# A helical minibinder against a hemerythrin domain

The target is a hemerythrin domain-containing protein from a Myxococcales bacterium: MTPPGSVRQFLEDQHELLELRLVALERAVRAHALTDAGQRLAGFRGHLARYVRTEERLLFPMYDHVAAAAVESTATATPTARMRDEHAGLGRLVAEIGGLLARGDADTSLLALGTLRSLLLVHGTKEAWIIYPRVAGALSTTMEDALVSDLRAGVPLAC

The starting design is a minibinder of 66 residues: MVEEMQKLVDEAQELVKEGNKESIPEVYDKGYTLAWMMEYIDPEDQEEFHDKMDDIPDEVEDYKRR

Folding the sequences together gives this model.
């Protein structure tokens, strides 16, 4: 029942697509089809990079704007600062997996892919329960529709 | 930590089931706390709680009444 065109639907759609790519990648590594796995990793990396960029350019600044009046955290880092750090960590892990696949190390690649899956799952949970609710609560439906349109433009679904 | 997280999930589900608009901020507060707790538990438990939190009705936004 998530409304079409909402920020929540955008986030769910992107994580579903990334998960589908990750499942296909894991299958290729388990089958020892490492050239195919490398190509699938490159596609995953490109999709992740565009998704991260659109969040950091559009979604996170909106969160920071609306949250500034509330002073949400007693910790030294804001939620979006933590999320940006997590984005960097995801990128580093993807690069590490690329190196492992290039060296033919399927077993270590599978372990690292499991870690990537876990990090993405937790990261998406924070988007759904920390980032999205504050943004959605501060925006009219019209403003949210415009934000979602801009977010989607940054992550084209076409090949 | 898992027992504490399960209590929060149960409480959030009960609040949504009651359907009171005044409870929406509390549902979000519980989801907020759960999201930060997720990184401190084992991967198998993370998958379990991700599924449980995903089952907290998406209708939290419907209570907002657009």
């Amino acid at each position: 029942m998530t409304p079409p065109g909402s920020v929540r639907q955008f986030l769910e759609d992107q994580h579903e697509l990334l998960e589908l790519r990750l499942v296909a990648l894991e299958r290729a590594v388990r089958a020892h089809a490492l050239t195919d796995a490398g190509q699938r990793l490159a596609g995953f990396r490109g999709h992740l990079a565009r998704y991260v960029r659109t969040e950091e350019r559009l979604l996170f600044p909106m969160y920071d704007h609306v949250a500034a009046a509330a002073v949400e955290s007693t910790a030294t880092a804001t939620p979006t600062a933590r999320m940006r750090d997590e984005h960097a960590g995801l990128g580093r892990l993807v690069a590490e997996i690329g190196g492992l696949l290039a060296r033919g190390d399927a077993d270590t690649s599978l372990l690292a892919l499991g870690t990537l899956r876990s990090l993405l799952l937790v990261h998406g949970t924070k988007e759904a329960w920390i980032i999205y609710p504050r943004v959605a609560g501060a925006l009219s439906t019209t403003m949210e529709d415009a934000l979602v349109s801009d977010l989607r433009a940054g992550v084209p679904l076409a090949c | 930590m898992v027992e504490e997280m399960q209590k929060l999930v149960d409480e959030a589900q009960e609040l949504v089931k009651e359907g009171n608009k005044e409870s929406i901020p509390e549902v979000y507060d519980k989801g907020y706390t759960l999201a930060w707790m997720m990184e401190y538990i084992d991967p198998e438990d993370q998958e379990e709680f991700h599924d449980k939190m995903d089952d907290i009705p998406d209708e939290v936004e419907d209570y907002k009444r657009r």

The site is largely helical. Target residues L121, V122, T125, W129, I130 and P133 form a mostly nonpolar strip, flanked by charged groups: R82, E86 and K126 in one place, R8 and E12 in another. The binder covers it with helix 2, helix 3 and the loop between them.

All structures and binding effects here are model predictions, and experiments might show something different. Each round makes one or more swaps in the parent, the best design so far.

## Away from the contact surface

Round 1 models V16→A/T33→D, and the pair appears to enhance binding. Neither position, in binder helices 1 and 2 respectively, keeps contact with the target before or after, so the contacts do not explain the gain. Both swaps pass into the new parent.

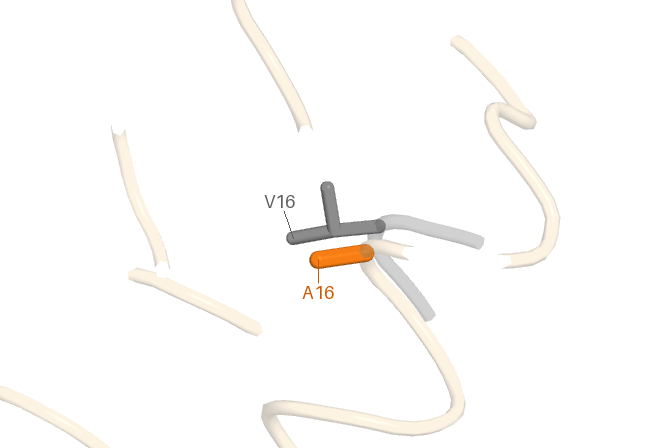
V16→A, with the old side chain gray and the new one orange; target residues, blue in close-ups, are too distant to appear. In every panel, a dashed line is a polar contact in that particular model; some don't hold up in repeat predictions, and the text doesn't count them.

## The central strip and the connecting loop

In round 2, M38→L/H50→L sharply decreases the binder's predicted affinity. L38 rests on target V122 and T125 as methionine does, and L50 keeps target L121 while adding T125, but binder A35 loses its contact with T125. Branched leucines may fit this surface less well, although neither swap can be blamed separately. The parent stays.

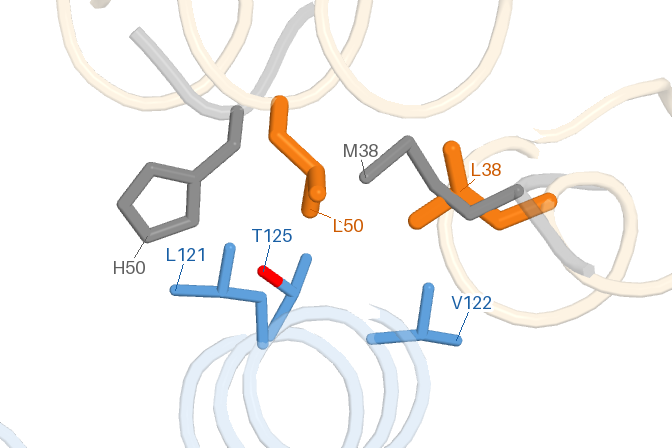
M38→L/H50→L beside target L121, V122 and T125.

Round 3, E39→M/R65→L, strongly disfavors binding in the model. The binder's loop residue E39 forms salt bridges with target R82 and K126, whereas neutral methionine only leans on K126. Binder W36 also loses target P79, and L65 merely grazes target T141. The missing charge pairs are the likelier cause, and neither swap is kept.

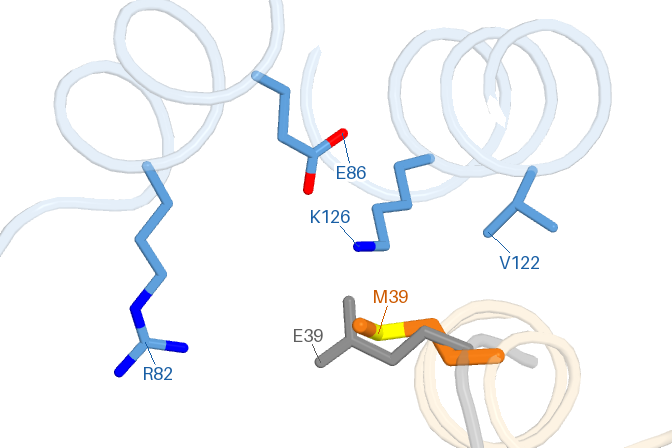
E39→M among target R82, E86, V122 and K126.

According to the prediction, W36→F in round 4 makes the binder worse at holding the target. From helix 2, tryptophan spans target P79, R82, K126 and I130; phenylalanine reaches all but P79. The larger ring system probably covers this patch more fully, and W36 remains.

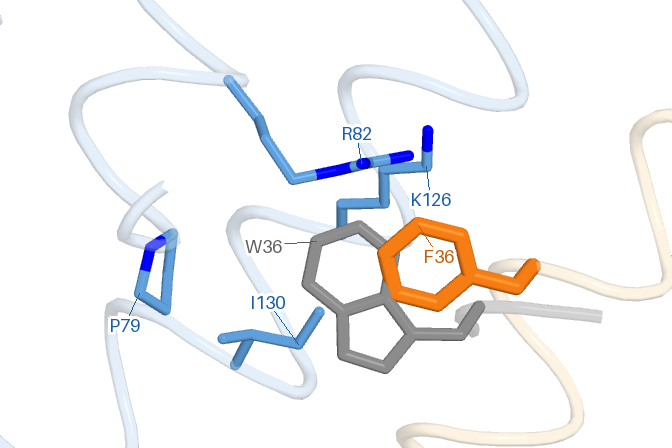
W36→F against target P79, R82, K126 and I130.

For E39→F/R65→Q, round 5, the computed outcome is a large loss. The variant cannot be placed reliably on the target, so its contacts are unknown. In the parent, R65 has no lasting partner, while E39 makes salt bridges that phenylalanine cannot, which casts suspicion on the loop swap. Both are dropped.

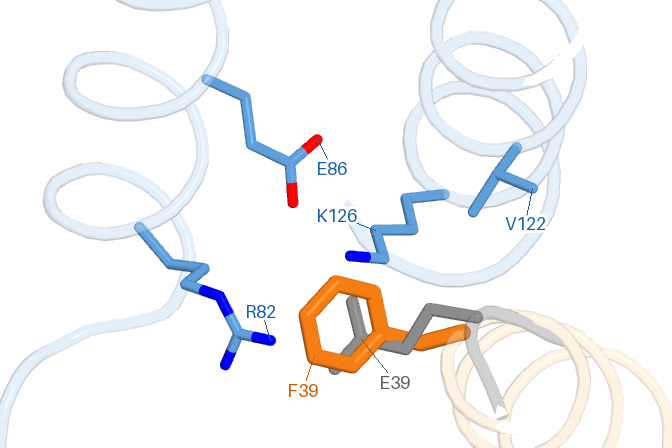
E39→F overlaid on the parent's pose, with target R82, E86, V122 and K126.

Round 6 models M38→R/E47→Q, which appears to impair binding severely. No dependable pose emerges, and the parent stands. Arginine would bring a positive charge to where M38 lies on target V122 and T125, near the target's own K126. That is a plausible cost, though the swap at binder E47, which only brushes target R117 and L121, may contribute.

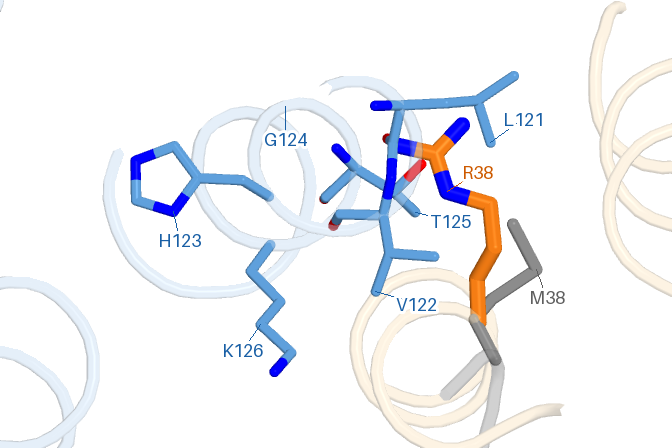
M38→R overlaid on the parent's pose, with target residues including V122, T125 and K126.

## Around target W129

In round 7, Y28→F/M38→N greatly lowers predicted affinity, again leaving the pose uncertain. Binder Y28, which lies against target W129 and P133, loses only its hydroxyl, while position 38 trades a long nonpolar chain for a short amide. Poorer packing at 38 would fit all its replacements, but each comes with a second swap. The parent is unchanged.

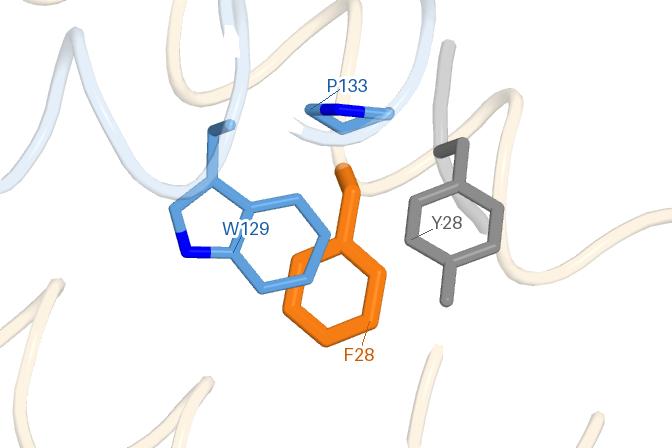
Y28→F overlaid on the parent's pose, beside target W129 and P133.

Round 8, Y28→F/D54→W, is predicted to disfavor binding. F28 still meets target W129 and P133. W54 removes a negative charge near target E12, lies against R8, E12 and A128, and hydrogen bonds to R8 through its backbone. Meanwhile binder W36 loses target P79, so the added bulk may disturb the fit elsewhere. Despite its new contacts, the pair is set aside.

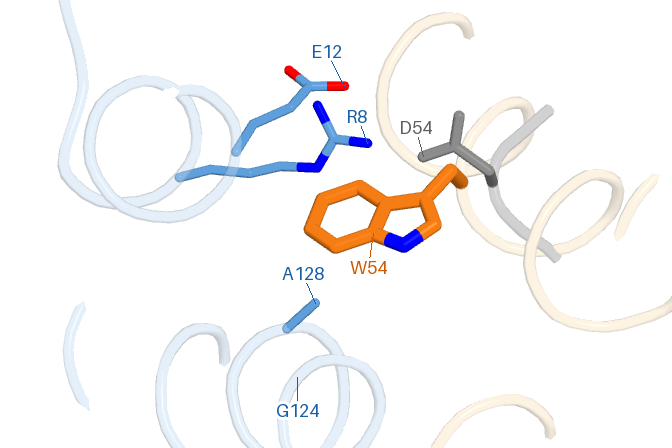
D54→W with target R8, E12, G124 and A128.

By the prediction, M53→F in round 9 leaves the binder far worse at holding the target. Both side chains reach from helix 3 to target T125 and W129, so the contacts alone give no explanation. A flexible methionine may settle into a space that a rigid ring fits poorly. M53 stays.

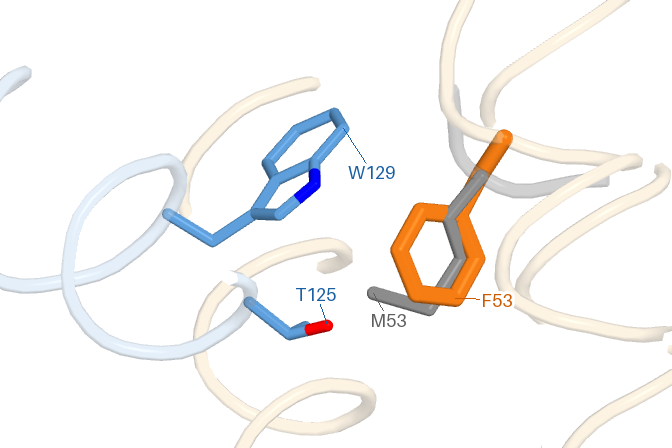
M53→F against target T125 and W129.

## The loop beside target R82 and K126

The modeled result of round 10, E39→S/E47→H, is a heavy loss of binding. Short, neutral serine gives up both salt bridges and scarcely reaches target V122 and K126. H47 gains packing against target L121, which apparently cannot compensate. Neither swap goes forward.

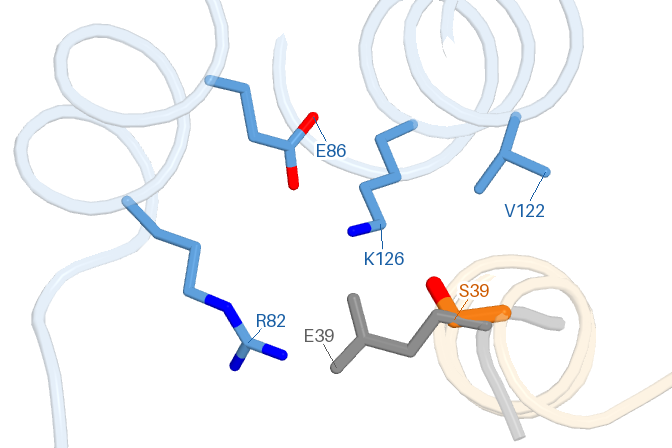
E39→S among target R82, E86, V122 and K126.

Round 11 models E39→N alone, and it appears to weaken binding greatly. Asparagine hydrogen bonds to target K126, but the salt bridges to R82 and K126 are gone and the binder shifts. This swap isolates position 39, suggesting that polarity is insufficient: a carboxylate with glutamate's reach seems valuable even with target E86 nearby. The parent keeps E39.

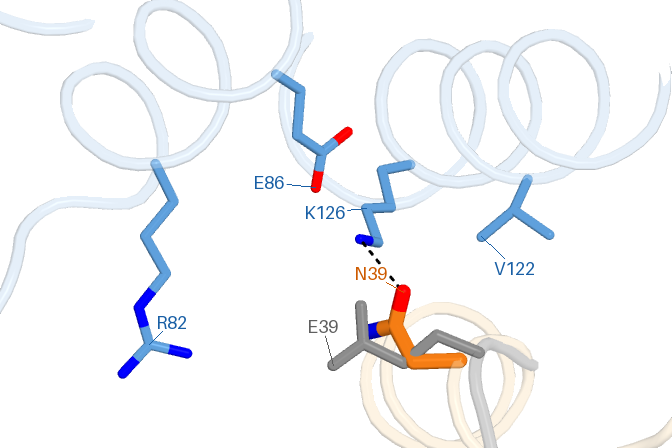
E39→N among target R82, E86, V122 and K126.

## Helix 3 and the edge near target R8

In round 12, V27→Y/E61→M decreases computed affinity. Tyrosine makes fuller contact with target W129 than valine does. Binder E61, however, rests on target P3 in this parent, and methionine gives that up for a glancing touch on R8. Either swap could be responsible, and both are discarded.

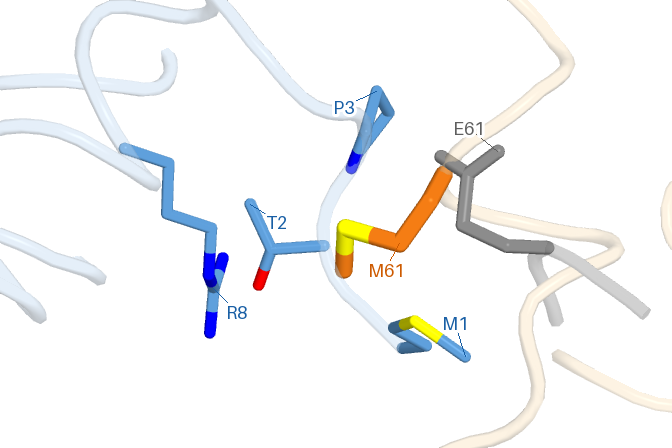
E61→M near target M1, T2, P3 and R8.

Round 13, P57→M, favors binding in the model. Proline hardly reaches target R8, whereas methionine lies against R8, W129 and Y132. Binder E61 also gains packing on R8, although binder D58 comes near the like charge of target E12. The flexible, sulfur-containing chain probably suits the aromatic rings, and removing proline may steady helix 3. This variant becomes the parent.

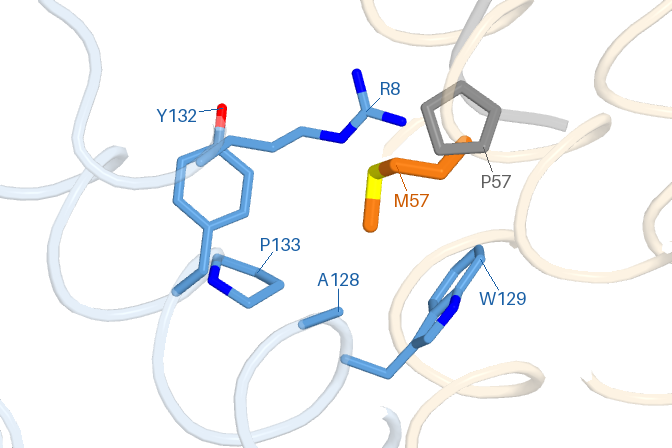
P57→M with target R8, A128, W129, Y132 and P133.

According to the prediction, A16→L/E59→K in round 14 makes the binder about as good at holding the target as before. Neither position has a lasting target contact with either side chain, which fits the indifference to size and charge. Binder V27 loses its packing on target W129 without evident cost. The parent is retained.

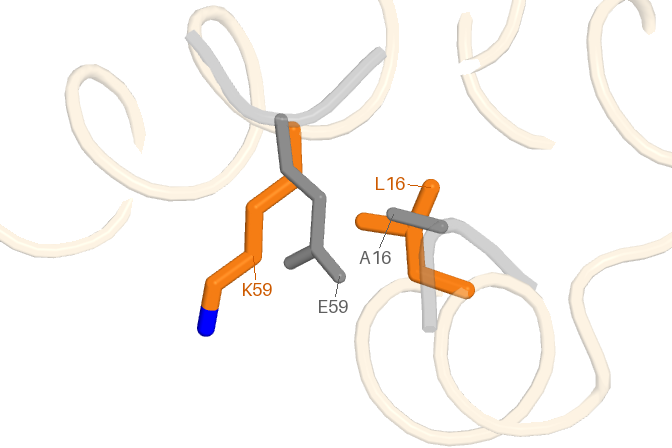
A16→L/E59→K, with no target residue near enough to draw.

The expected outcome of round 15, D54→T/E61→N, is a loss of affinity. Threonine removes the like charge near target E12 but only skims R8. E61 now lies against target R8 and Y132 and hydrogen bonds to Y132, while the shorter asparagine makes only faint contact with either. Lost reach may outweigh any relief of repulsion, and the pair is dropped.

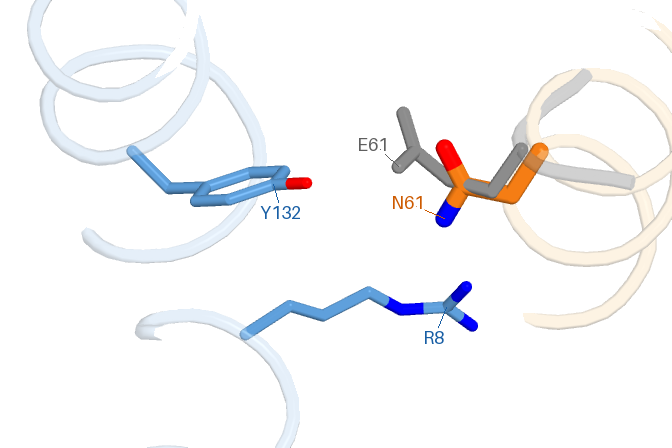
E61→N beside target R8 and Y132.

## Helix 2 and the loop that follows it

Round 16 models Y28→L, which appears to leave binding essentially unaffected. Tyrosine rests on target P133 in this parent, and leucine meets both P133 and W129. Nonpolar bulk seems sufficient here, with no need for a ring or hydroxyl. The parent keeps Y28.

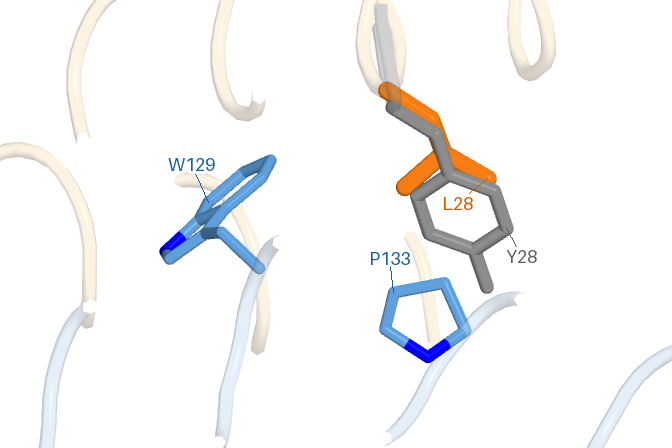
Y28→L beside target W129 and P133.

In round 17, E39→R/E47→D sharply reduces predicted affinity. The binder adopts a different pose, in which R39 pairs with target E96 and lies on T115, and D47 has no stable partner. Repulsion from target R82 and K126 plausibly makes the original placement unfavorable. The parent stands.

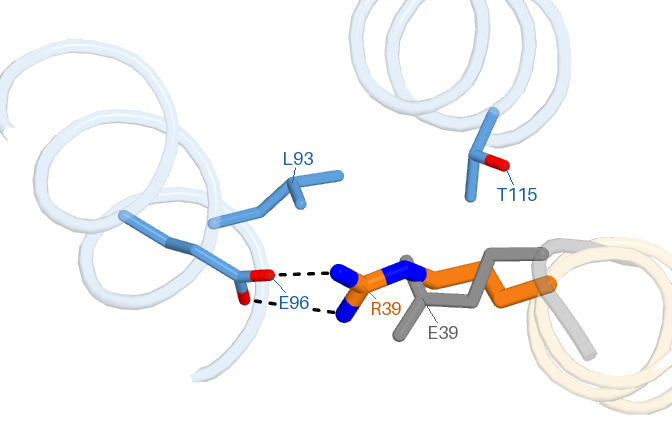
E39→R with target L93, E96 and T115, the parent overlaid on the new pose.

Round 18, E39→R alone, strongly disfavors modeled binding and is not kept. The pose changes again, with arginine at target E96 and T115 and the bridges to R82 and K126 lost. Charge reversal at position 39 is therefore enough to produce a large predicted loss without the swap at 47.

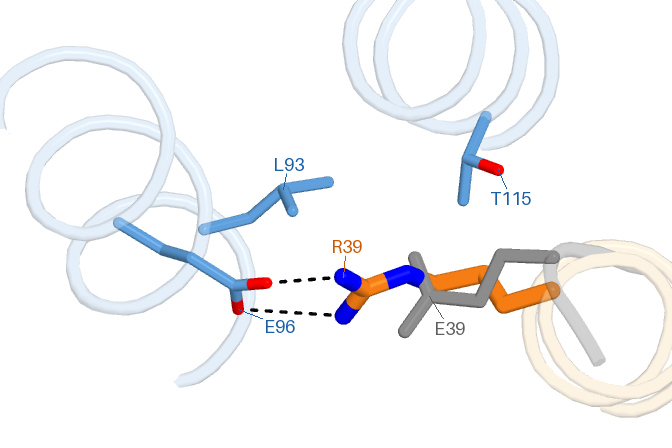
E39→R as a single swap, with target L93, E96 and T115 and the parent overlaid on the new pose.

## The whole interface

The best design carries V16→A/T33→D/P57→M and is predicted to bind far better than the start, with a confidently modeled interface. Its sequence is: MVEEMQKLVDEAQELAKEGNKESIPEVYDKGYDLAWMMEYIDPEDQEEFHDKMDDIMDEVEDYKRR

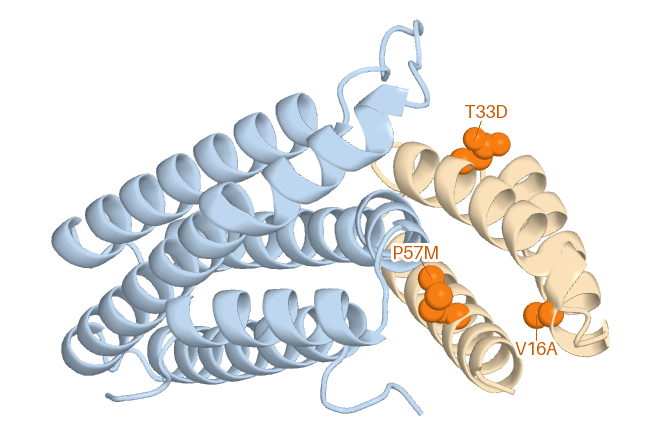
The final complex, with the target pale blue, the binder pale orange and side chains that differ from the start as orange spheres.

The predictions favor a binder with glutamate at 39, bridging target R82 and K126, and tryptophan at 36, covering the patch from target P79 to I130. Along the nonpolar strip and its edge they favor flexible methionines: at 53 against target T125 and W129, at 57 against R8, W129 and Y132, and probably at 38 against V122 and T125. Glutamate at binder position 61 also seems useful, though the evidence there, as at 38, comes only from paired swaps.

Position 28 accepts leucine as well as tyrosine, and A16 with D33 helps as a pair from outside the interface. The predictions argue against neutralizing or reversing the charge at 39, putting phenylalanine at 36 or 53, leaving proline at 57, or assuming that a larger side chain helps simply because it touches more of the target.